# Shaping a nanobody against a Herbaspirillum DUF2442 protein

The surface this nanobody covers on its target, a DUF2442 domain-containing protein from Herbaspirillum, combines aromatic side chains, exposed backbone and scattered charges. All structures and outcomes here are computed, and none comes from a binding experiment.

Target sequence: MRWEVVELKQCGKYALQVRFRDGMEGSVRFLPSFFRGVFAELQDPAQFSRVRLVDGVVTWPGELDLAPDAMHDEIKRNGQWLLA

Starting nanobody: EVQLVESGGGLVQPGGSLRLSCAASGRILNRYNMAWFRQAPGQEREFVAGIIYVARIPLYADSVRGRFTNSRDNSKNTLYLQMNSLRAEDTAVYYCAASTRQNFDYGVPPSLFDYWGQGTLVTVSS

Modelled complex:
């Protein structure tokens, strides 16, 4: 895996702050419209708050995760990853 | 410009296996959701399996879960569909498709995909 997340904090109802092994930092923010399909359950704040790092990947219970390559690319390009 | 070319279809007996390939042009695997759809005669295209950009979790239709495995090889810019334990109802033209949407509503309808291959025929018959 090319891009490893080494630090994760929830910084709002639907927002995360991350830091990668290469030192890059940024936020990942979720608009309500994003919570569809496989991500629909995360609209429940109790489920969203169960986020953790598993082997450098931002992960929720049930093997639901965010792709580290996409996260790094979006934060690098835009300063944050806004999911809608 | 995005081009998708499927290959690997053919005639196979029930219980058999096939591996489909989708060769993609450009950097599509890095930024596009990719999926396999299929269409049997007289029916609408239906979602089979997919890999979405925002997550690493593969998606499968219930009818193929446990029998089909979706994977990608970034070095060859190629998406694969390993189909095992094939049944007569799996007979269809299989399409590779790509979309720039970040996530999907209920189901995975064909209208969400902007780029399509020409398809490869899979026939499961004794």
């Amino acid at each position: 895996m090319r891009w490893e997340v080494v630090e994760l904090k929830q910084c709002g109802k639907y927002a995360l702050q991350v830091r990668f092994r290469d030192g890059m930092e940024g936020s990942v923010r979720f608009l309500p419209s994003f919570f569809r399909g496989v991500f629909a359950e995360l609209q429940d704040p109790a489920q969203f708050s169960r986020v953790r790092l598993v082997d450098g990947v931002v992960t929720w219970p049930g093997e639901l995760d965010l792709a580290p390559d996409a996260m790094h690319d979006e934060i690098k390009r835009n300063g944050q990853w806004l999911l809608a | 410009e995005v081009q998708l070319v499927e290959s690997g279809g053919g005639l196979v007996q029930p219980g058999g296996s096939l591996r489909l390939s989708c060769a993609a042009s450009g950097r599509i695997l890095n930024r596009y959701n990719m999926a396999w759809f299929r269409q049997a005669p007289g029916q609408e295209r239906e979602f089979v399996a997919g890999i979405i950009y925002v997550a690493r979790i593969p998606l499968y239709a219930d009818s193929v879960r446990g029998r089909f495995t979706n994977s990608r090889d970034n070095s060859k810019n190629t998406l694969y569909l390993q189909m095992n334990s094939l049944r007569a109802e799996d007979t269809a033209v299989y399409y590779c498709a790509a979309s720039t949407r970040q996530n999907f509503d209920y189901g995975v309808p064909p209208s969400l995909f902007d780029y399509w291959g020409q398809g490869t025929l899979v026939t499961v018959s004794s």

Residues are numbered sequentially along each chain, without an antibody numbering scheme. At the start, the binder's CDR2 loop runs past target F39 and D65, CDR1 reaches target E74, and CDR3 meets target F34 and R36. Every substitution is in the binder, and each variant is compared with the working design, the best so far.

## 1. A55N

Should A55N be considered a downgrade from the starting design? Yes, it is predicted to bind less well. Binder A55, in CDR2, rests its methyl group against target F39. With asparagine there, the complex cannot be modelled confidently, so there are no new contacts to interpret. The larger, polar amide may simply not fit.

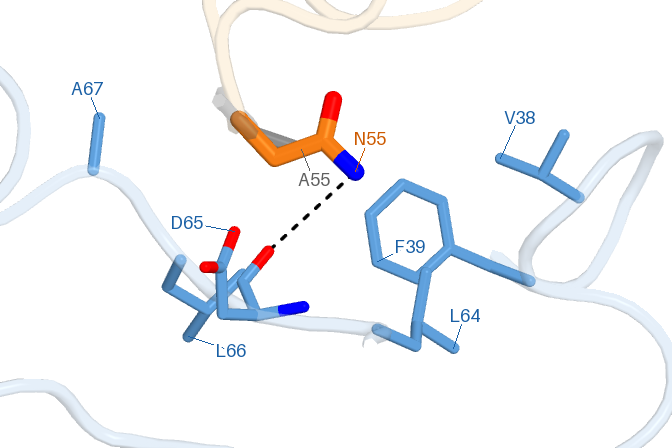
A55N near target F39 and D65, with the old side chain in gray, the new one in orange and target residues in blue. The close-ups each come from a single predicted structure, whose polar contacts are dashed; the text counts only contacts that most of the models share.

## 2. Y53R

If Y53R were the only change, would binding stay the same? Yes, roughly, according to the prediction. Binder Y53, in CDR2, lies against target A70 and hydrogen-bonds to target E74. Arginine keeps the first contact and forms salt bridges with target D73 and E74. However, it sits near the positive target R77, and binder R31 loses its own bridge to E74. Gains and costs plausibly cancel, and tyrosine stays.

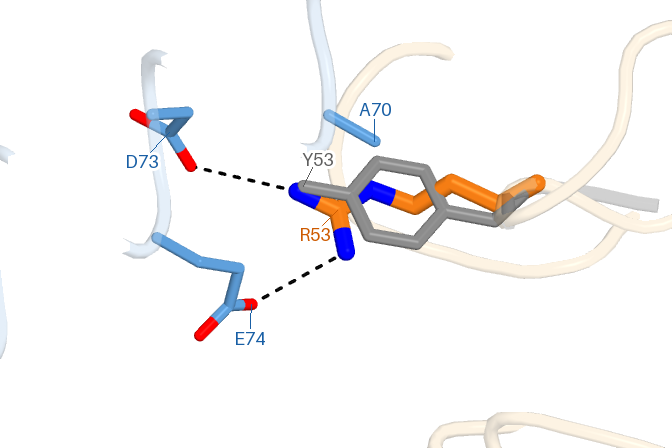
Y53R beside target A70, D73 and E74.

## 3. F104L and L112E

Would dropping the variant with F104L and L112E mean missing a better binder? Yes, predicted binding improves, and this becomes the working design. Both positions are in CDR3. Position 104 only grazes target R36 and G37 with either side chain. L112 has no steady contact, whereas glutamate forms a salt bridge with target R36. Binder Q102 and Y106 also gain hydrogen bonds to the backbone of target L82 and G37, respectively. The new charge pair is an appealing explanation, but this variant cannot separate the two substitutions.

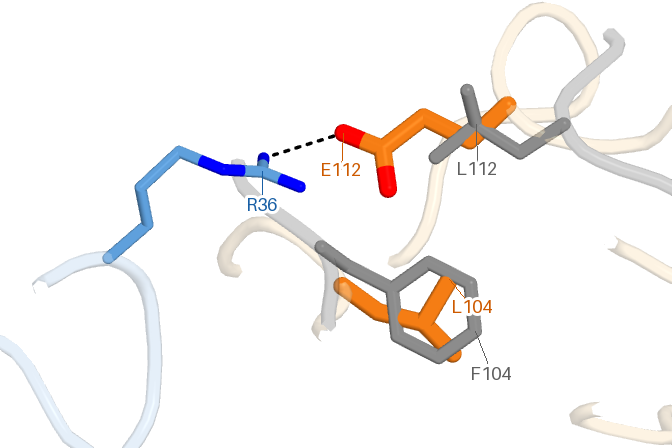
F104L and L112E with target R36.

## 4. Y53V and L104Y

Is the combination of Y53V and L104Y a step down from the working design? Yes, the prediction is for weaker binding. Valine has no hydroxyl to offer target E74 and is too short to do more than brush target A67 and A70. Tyrosine at 104 remains as peripheral as leucine. The contacts point toward position 53, perhaps because it needs reach and a polar tip, though either substitution could contribute.

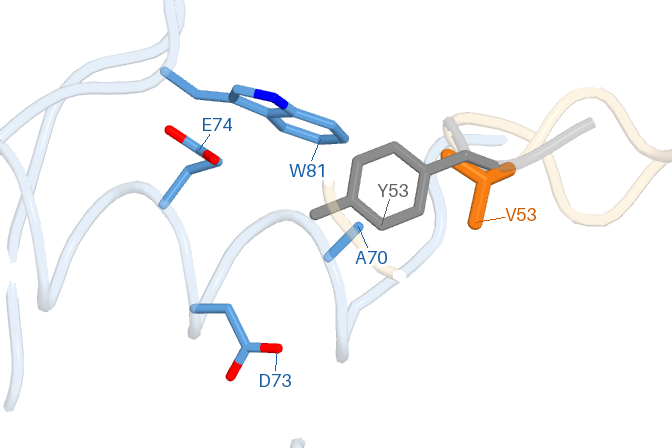
Y53V with target A70, D73, E74 and W81.

## 5. R31Q

With R31Q as the only difference, would binding hold steady? Yes, it is expected to be about the same. In the working design, binder R31 of CDR1 lies against target R77, placing positive charges together. Glutamine removes that repulsion but also most of the contact, while binder V54 picks up target L83. The trade seems even, and arginine remains.

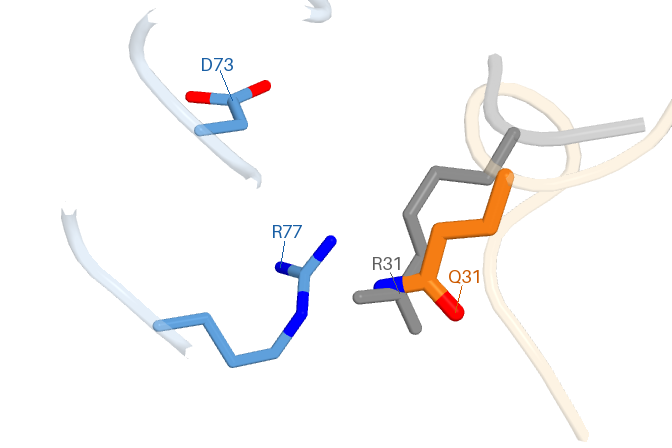
R31Q near target D73 and R77.

## 6. R31S and D105R

Would we overlook a better binder by setting aside R31S with D105R? No, computed binding declines. Serine at 31 leaves target R77 and only skims target E74. In CDR3, D105R replaces a salt-bridge partner of target R36 with a like charge, and binder E112 loses its bridge to R36 as well. Since position 31 tolerates glutamine, the charge reversal is the likelier cause, although it is not tested alone.

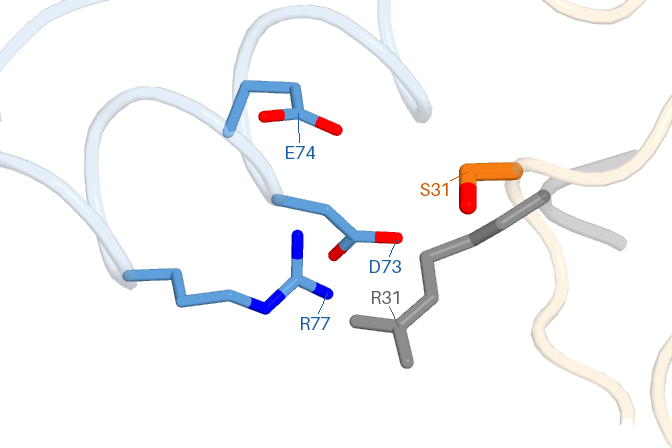
R31S near target D73, E74 and R77.

## 7. N103E

Does N103E count as a downgrade? Yes, modelled binding weakens. Binder N103, in CDR3, nestles against target F34 and R36 and hydrogen-bonds to their backbone. Glutamate keeps only a faint contact with R36, and the backbone bonds made by binder Q102 and Y106 disappear too. An acid near arginine might look attractive, but this site appears to suit asparagine's shorter amide, which can both donate and accept hydrogen bonds.

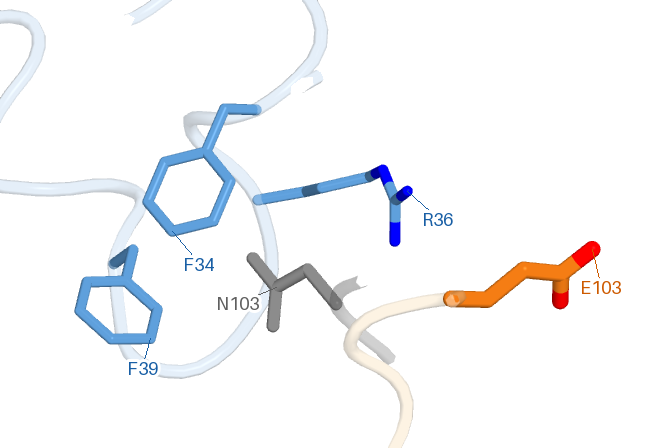
N103E beside target F34, R36 and F39.

## 8. A55S

Would binding be unchanged by A55S alone? No, it is predicted to increase, and the serine joins the working design. It preserves alanine's contact with target F39 while adding hydrogen bonds to both the backbone and side chain of target D65. Binder I57 also settles against target V38. Taken with the asparagine result, this suggests a tight space that accepts a hydroxyl but little more.

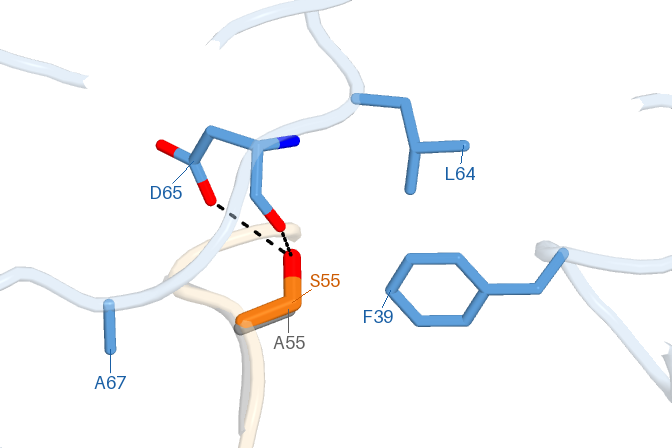
A55S with target F39, L64, D65 and A67.

## 9. Y106K

If we discard Y106K, do we lose a better binder? No, its predicted binding is about the same. Binder Y106, in CDR3, leans on target G37 and hydrogen-bonds to its backbone, while lysine hardly reaches that residue. Tyrosine is retained, but its contacts seem dispensable: a hydrogen bond in a model need not contribute much.

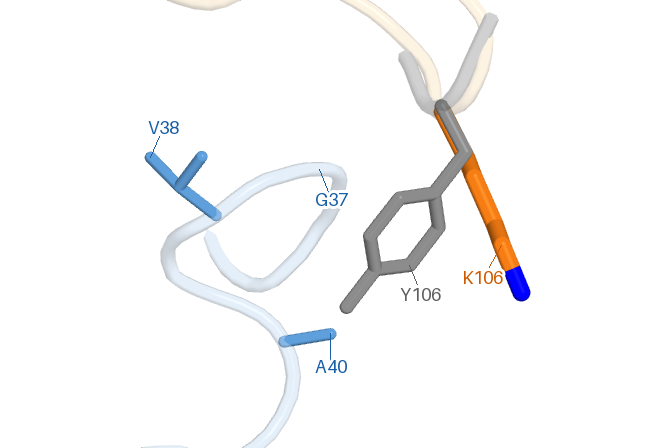
Y106K near target G37, V38 and A40.

## 10. V54Y

Should we regard V54Y as a downgrade? Yes, and the predicted loss is large. Binder V54, in CDR2, sits among target F34, F39, W81 and L83, with a backbone-to-backbone hydrogen bond to target A67. Tyrosine keeps that bond and the aromatic neighbors but loses L83. In CDR3, binder Q102 loses its hold on target L82 and L83, and binder N103 its side-on contact with target F34. The ring probably overfills this hydrophobic pocket and disturbs the adjacent loop.

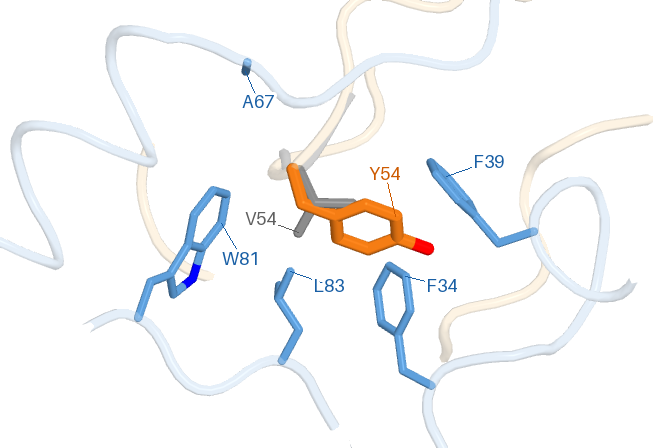
V54Y among target F34, F39, A67, W81 and L83.

## 11. L59V and D105N

Would binding stay level with L59V and D105N together? No, it falls sharply in the prediction. Shortening binder L59, in CDR2, removes a light touch on target V38. Asparagine at 105 has aspartate's shape without its charge, and the salt bridge to target R36 vanishes. Binder I57 also leaves target V38, and binder Q102 loses contacts with target F34 and L82. Both variants that remove D105 fare worse, suggesting its charge matters, but each carries a second substitution.

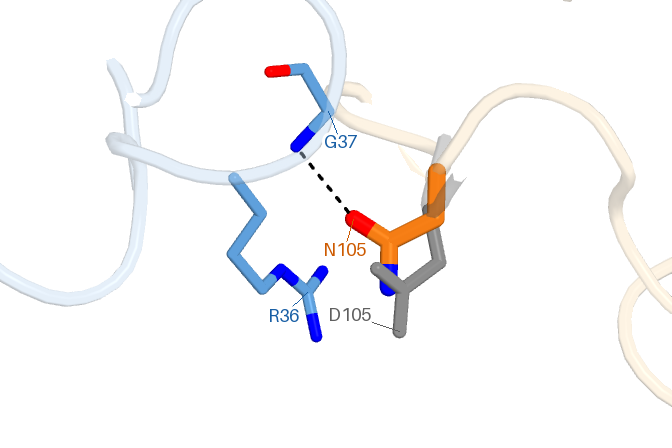
D105N beside target R36 and G37.

## 12. I52L

Would passing over I52L cost us a better binder? Yes, it is expected to bind better, so it enters the working design. Isoleucine at this CDR2 position lightly touches target V38 and F39, and leucine only V38. Farther away, binder D105 draws closer against target R36. These small shifts do not really explain the gain, though moving the side chain's branch point may help the loop settle.

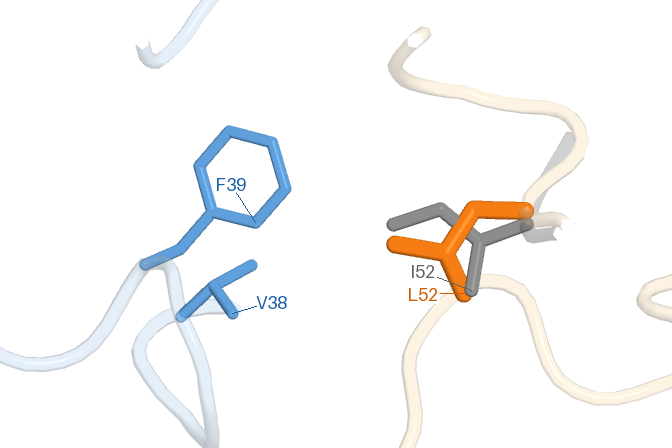
I52L near target V38 and F39.

## 13. E112Y

Is E112Y a step backward? Yes, computed binding decreases. The salt bridge from binder E112 to target R36 is lost, and tyrosine finds no steady partner. Binder N103 and D105 also loosen their grip on R36. This single substitution supports the idea that the acid at 112 helps secure CDR3, and that it contributes to the gain in variant 3.

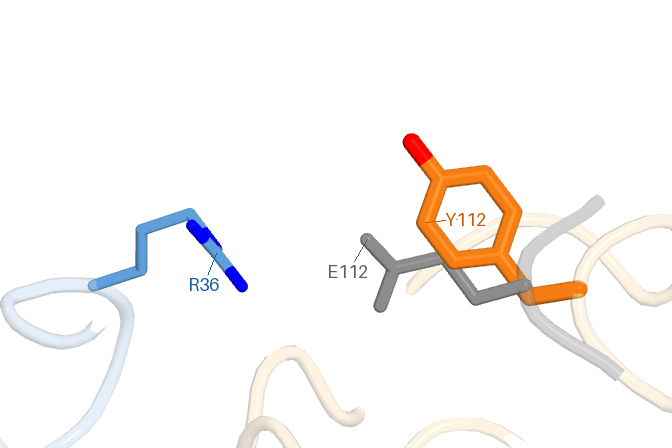
E112Y with target R36.

## 14. N30S and R56I

If N30S and R56I were the only differences, would binding be preserved? No, it is predicted to drop. Position 30, in CDR1, has no steady target contact before or after. In CDR2, isoleucine keeps R56's contacts with target V57 and A67 and its backbone hydrogen bond to target D65, but cannot make the salt bridge to D65. Binder S55 also loses target F39 and its bond to the D65 backbone. These losses could matter, but the pair leaves the cause open.

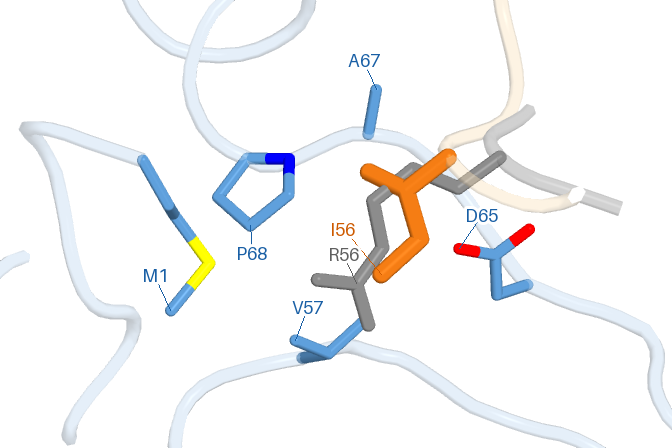
R56I with target V57, D65, A67 and P68.

## 15. N33S and R56I

Would leaving out N33S with R56I mean missing an improvement? No, predicted binding is about equal, and the working design stands. Binder position 33, in CDR1, makes no steady contact with either side chain. The losses around binder positions 55 and 56 repeat those of variant 14, while binder Y53 gains target W81. The salt bridge to target D65 is thus apparently dispensable in this setting, and the contacts do not clearly explain why the two variants differ.

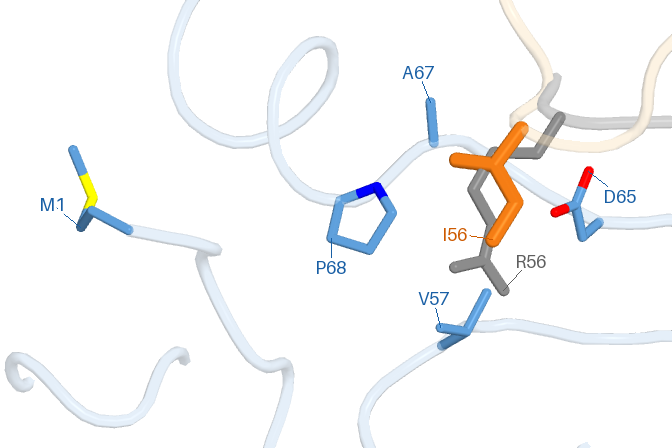
R56I, here in the variant with N33S, beside target V57, D65, A67 and P68.

## 16. S55R and N103Y

Does S55R with N103Y amount to a downgrade? Yes, a severe one by prediction. Arginine still meets target F39 but trades serine's hydrogen bonds to target D65 for one to the backbone of target E63. Tyrosine gives up N103's bonds to the backbone of target F34 and R36, and merely grazes target F34 and A84. Both positions seem to prefer compact side chains, though their shares of the loss are unknown.

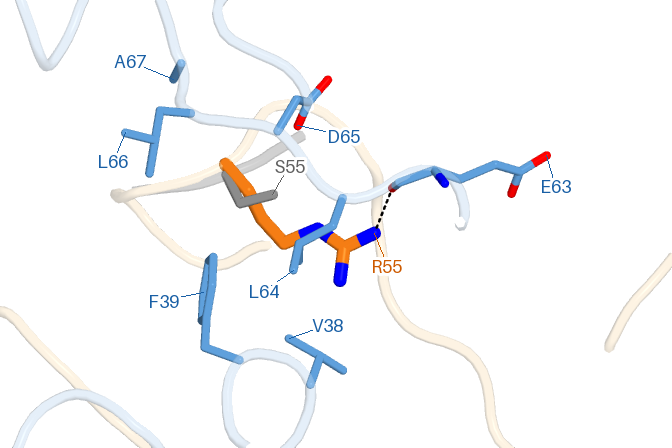
S55R among target F39, E63, L64, D65 and A67.

## What this target wants from a binder

The best design overall is variant 12, carrying I52L, A55S, F104L and L112E. It is predicted to bind far better than the starting nanobody, with a confidently modelled interface.

Final nanobody: EVQLVESGGGLVQPGGSLRLSCAASGRILNRYNMAWFRQAPGQEREFVAGILYVSRIPLYADSVRGRFTNSRDNSKNTLYLQMNSLRAEDTAVYYCAASTRQNLDYGVPPSEFDYWGQGTLVTVSS

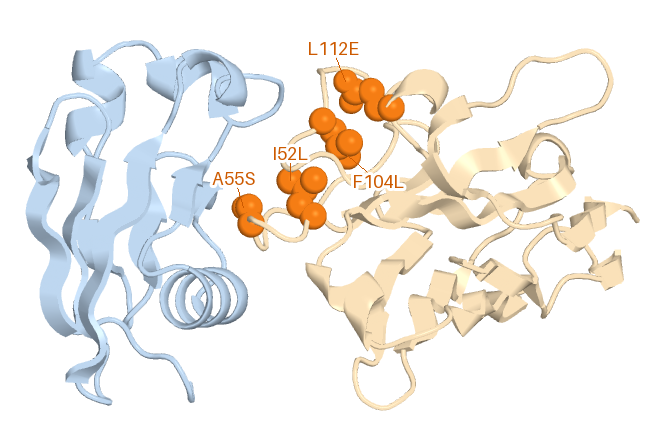
The final complex, with the target in pale blue, the binder in pale orange and side chains that differ from the start as orange spheres.

In CDR2, the predictions favor a compact hydrophobic residue at 54, valine against target F39 and W81, and a small hydroxyl at 55, serine bonding to target D65. Position 53 appears to suit a long side chain with a polar tip for target E74. Leucine is preferred to isoleucine at 52, for unclear reasons.

In CDR3, they favor asparagine at 103 to engage the backbone of target F34 and R36, with acids at 112 and probably 105 to pair with R36. Binder Q102 adds backbone bonds to target L82 and A84, though it is never varied. Positions 31 and 106 look more forgiving, and the evidence on 56 is mixed.

The predictions argue against bulk at 54 or 55, replacing the amide at 103, and removing the negative charges around target R36.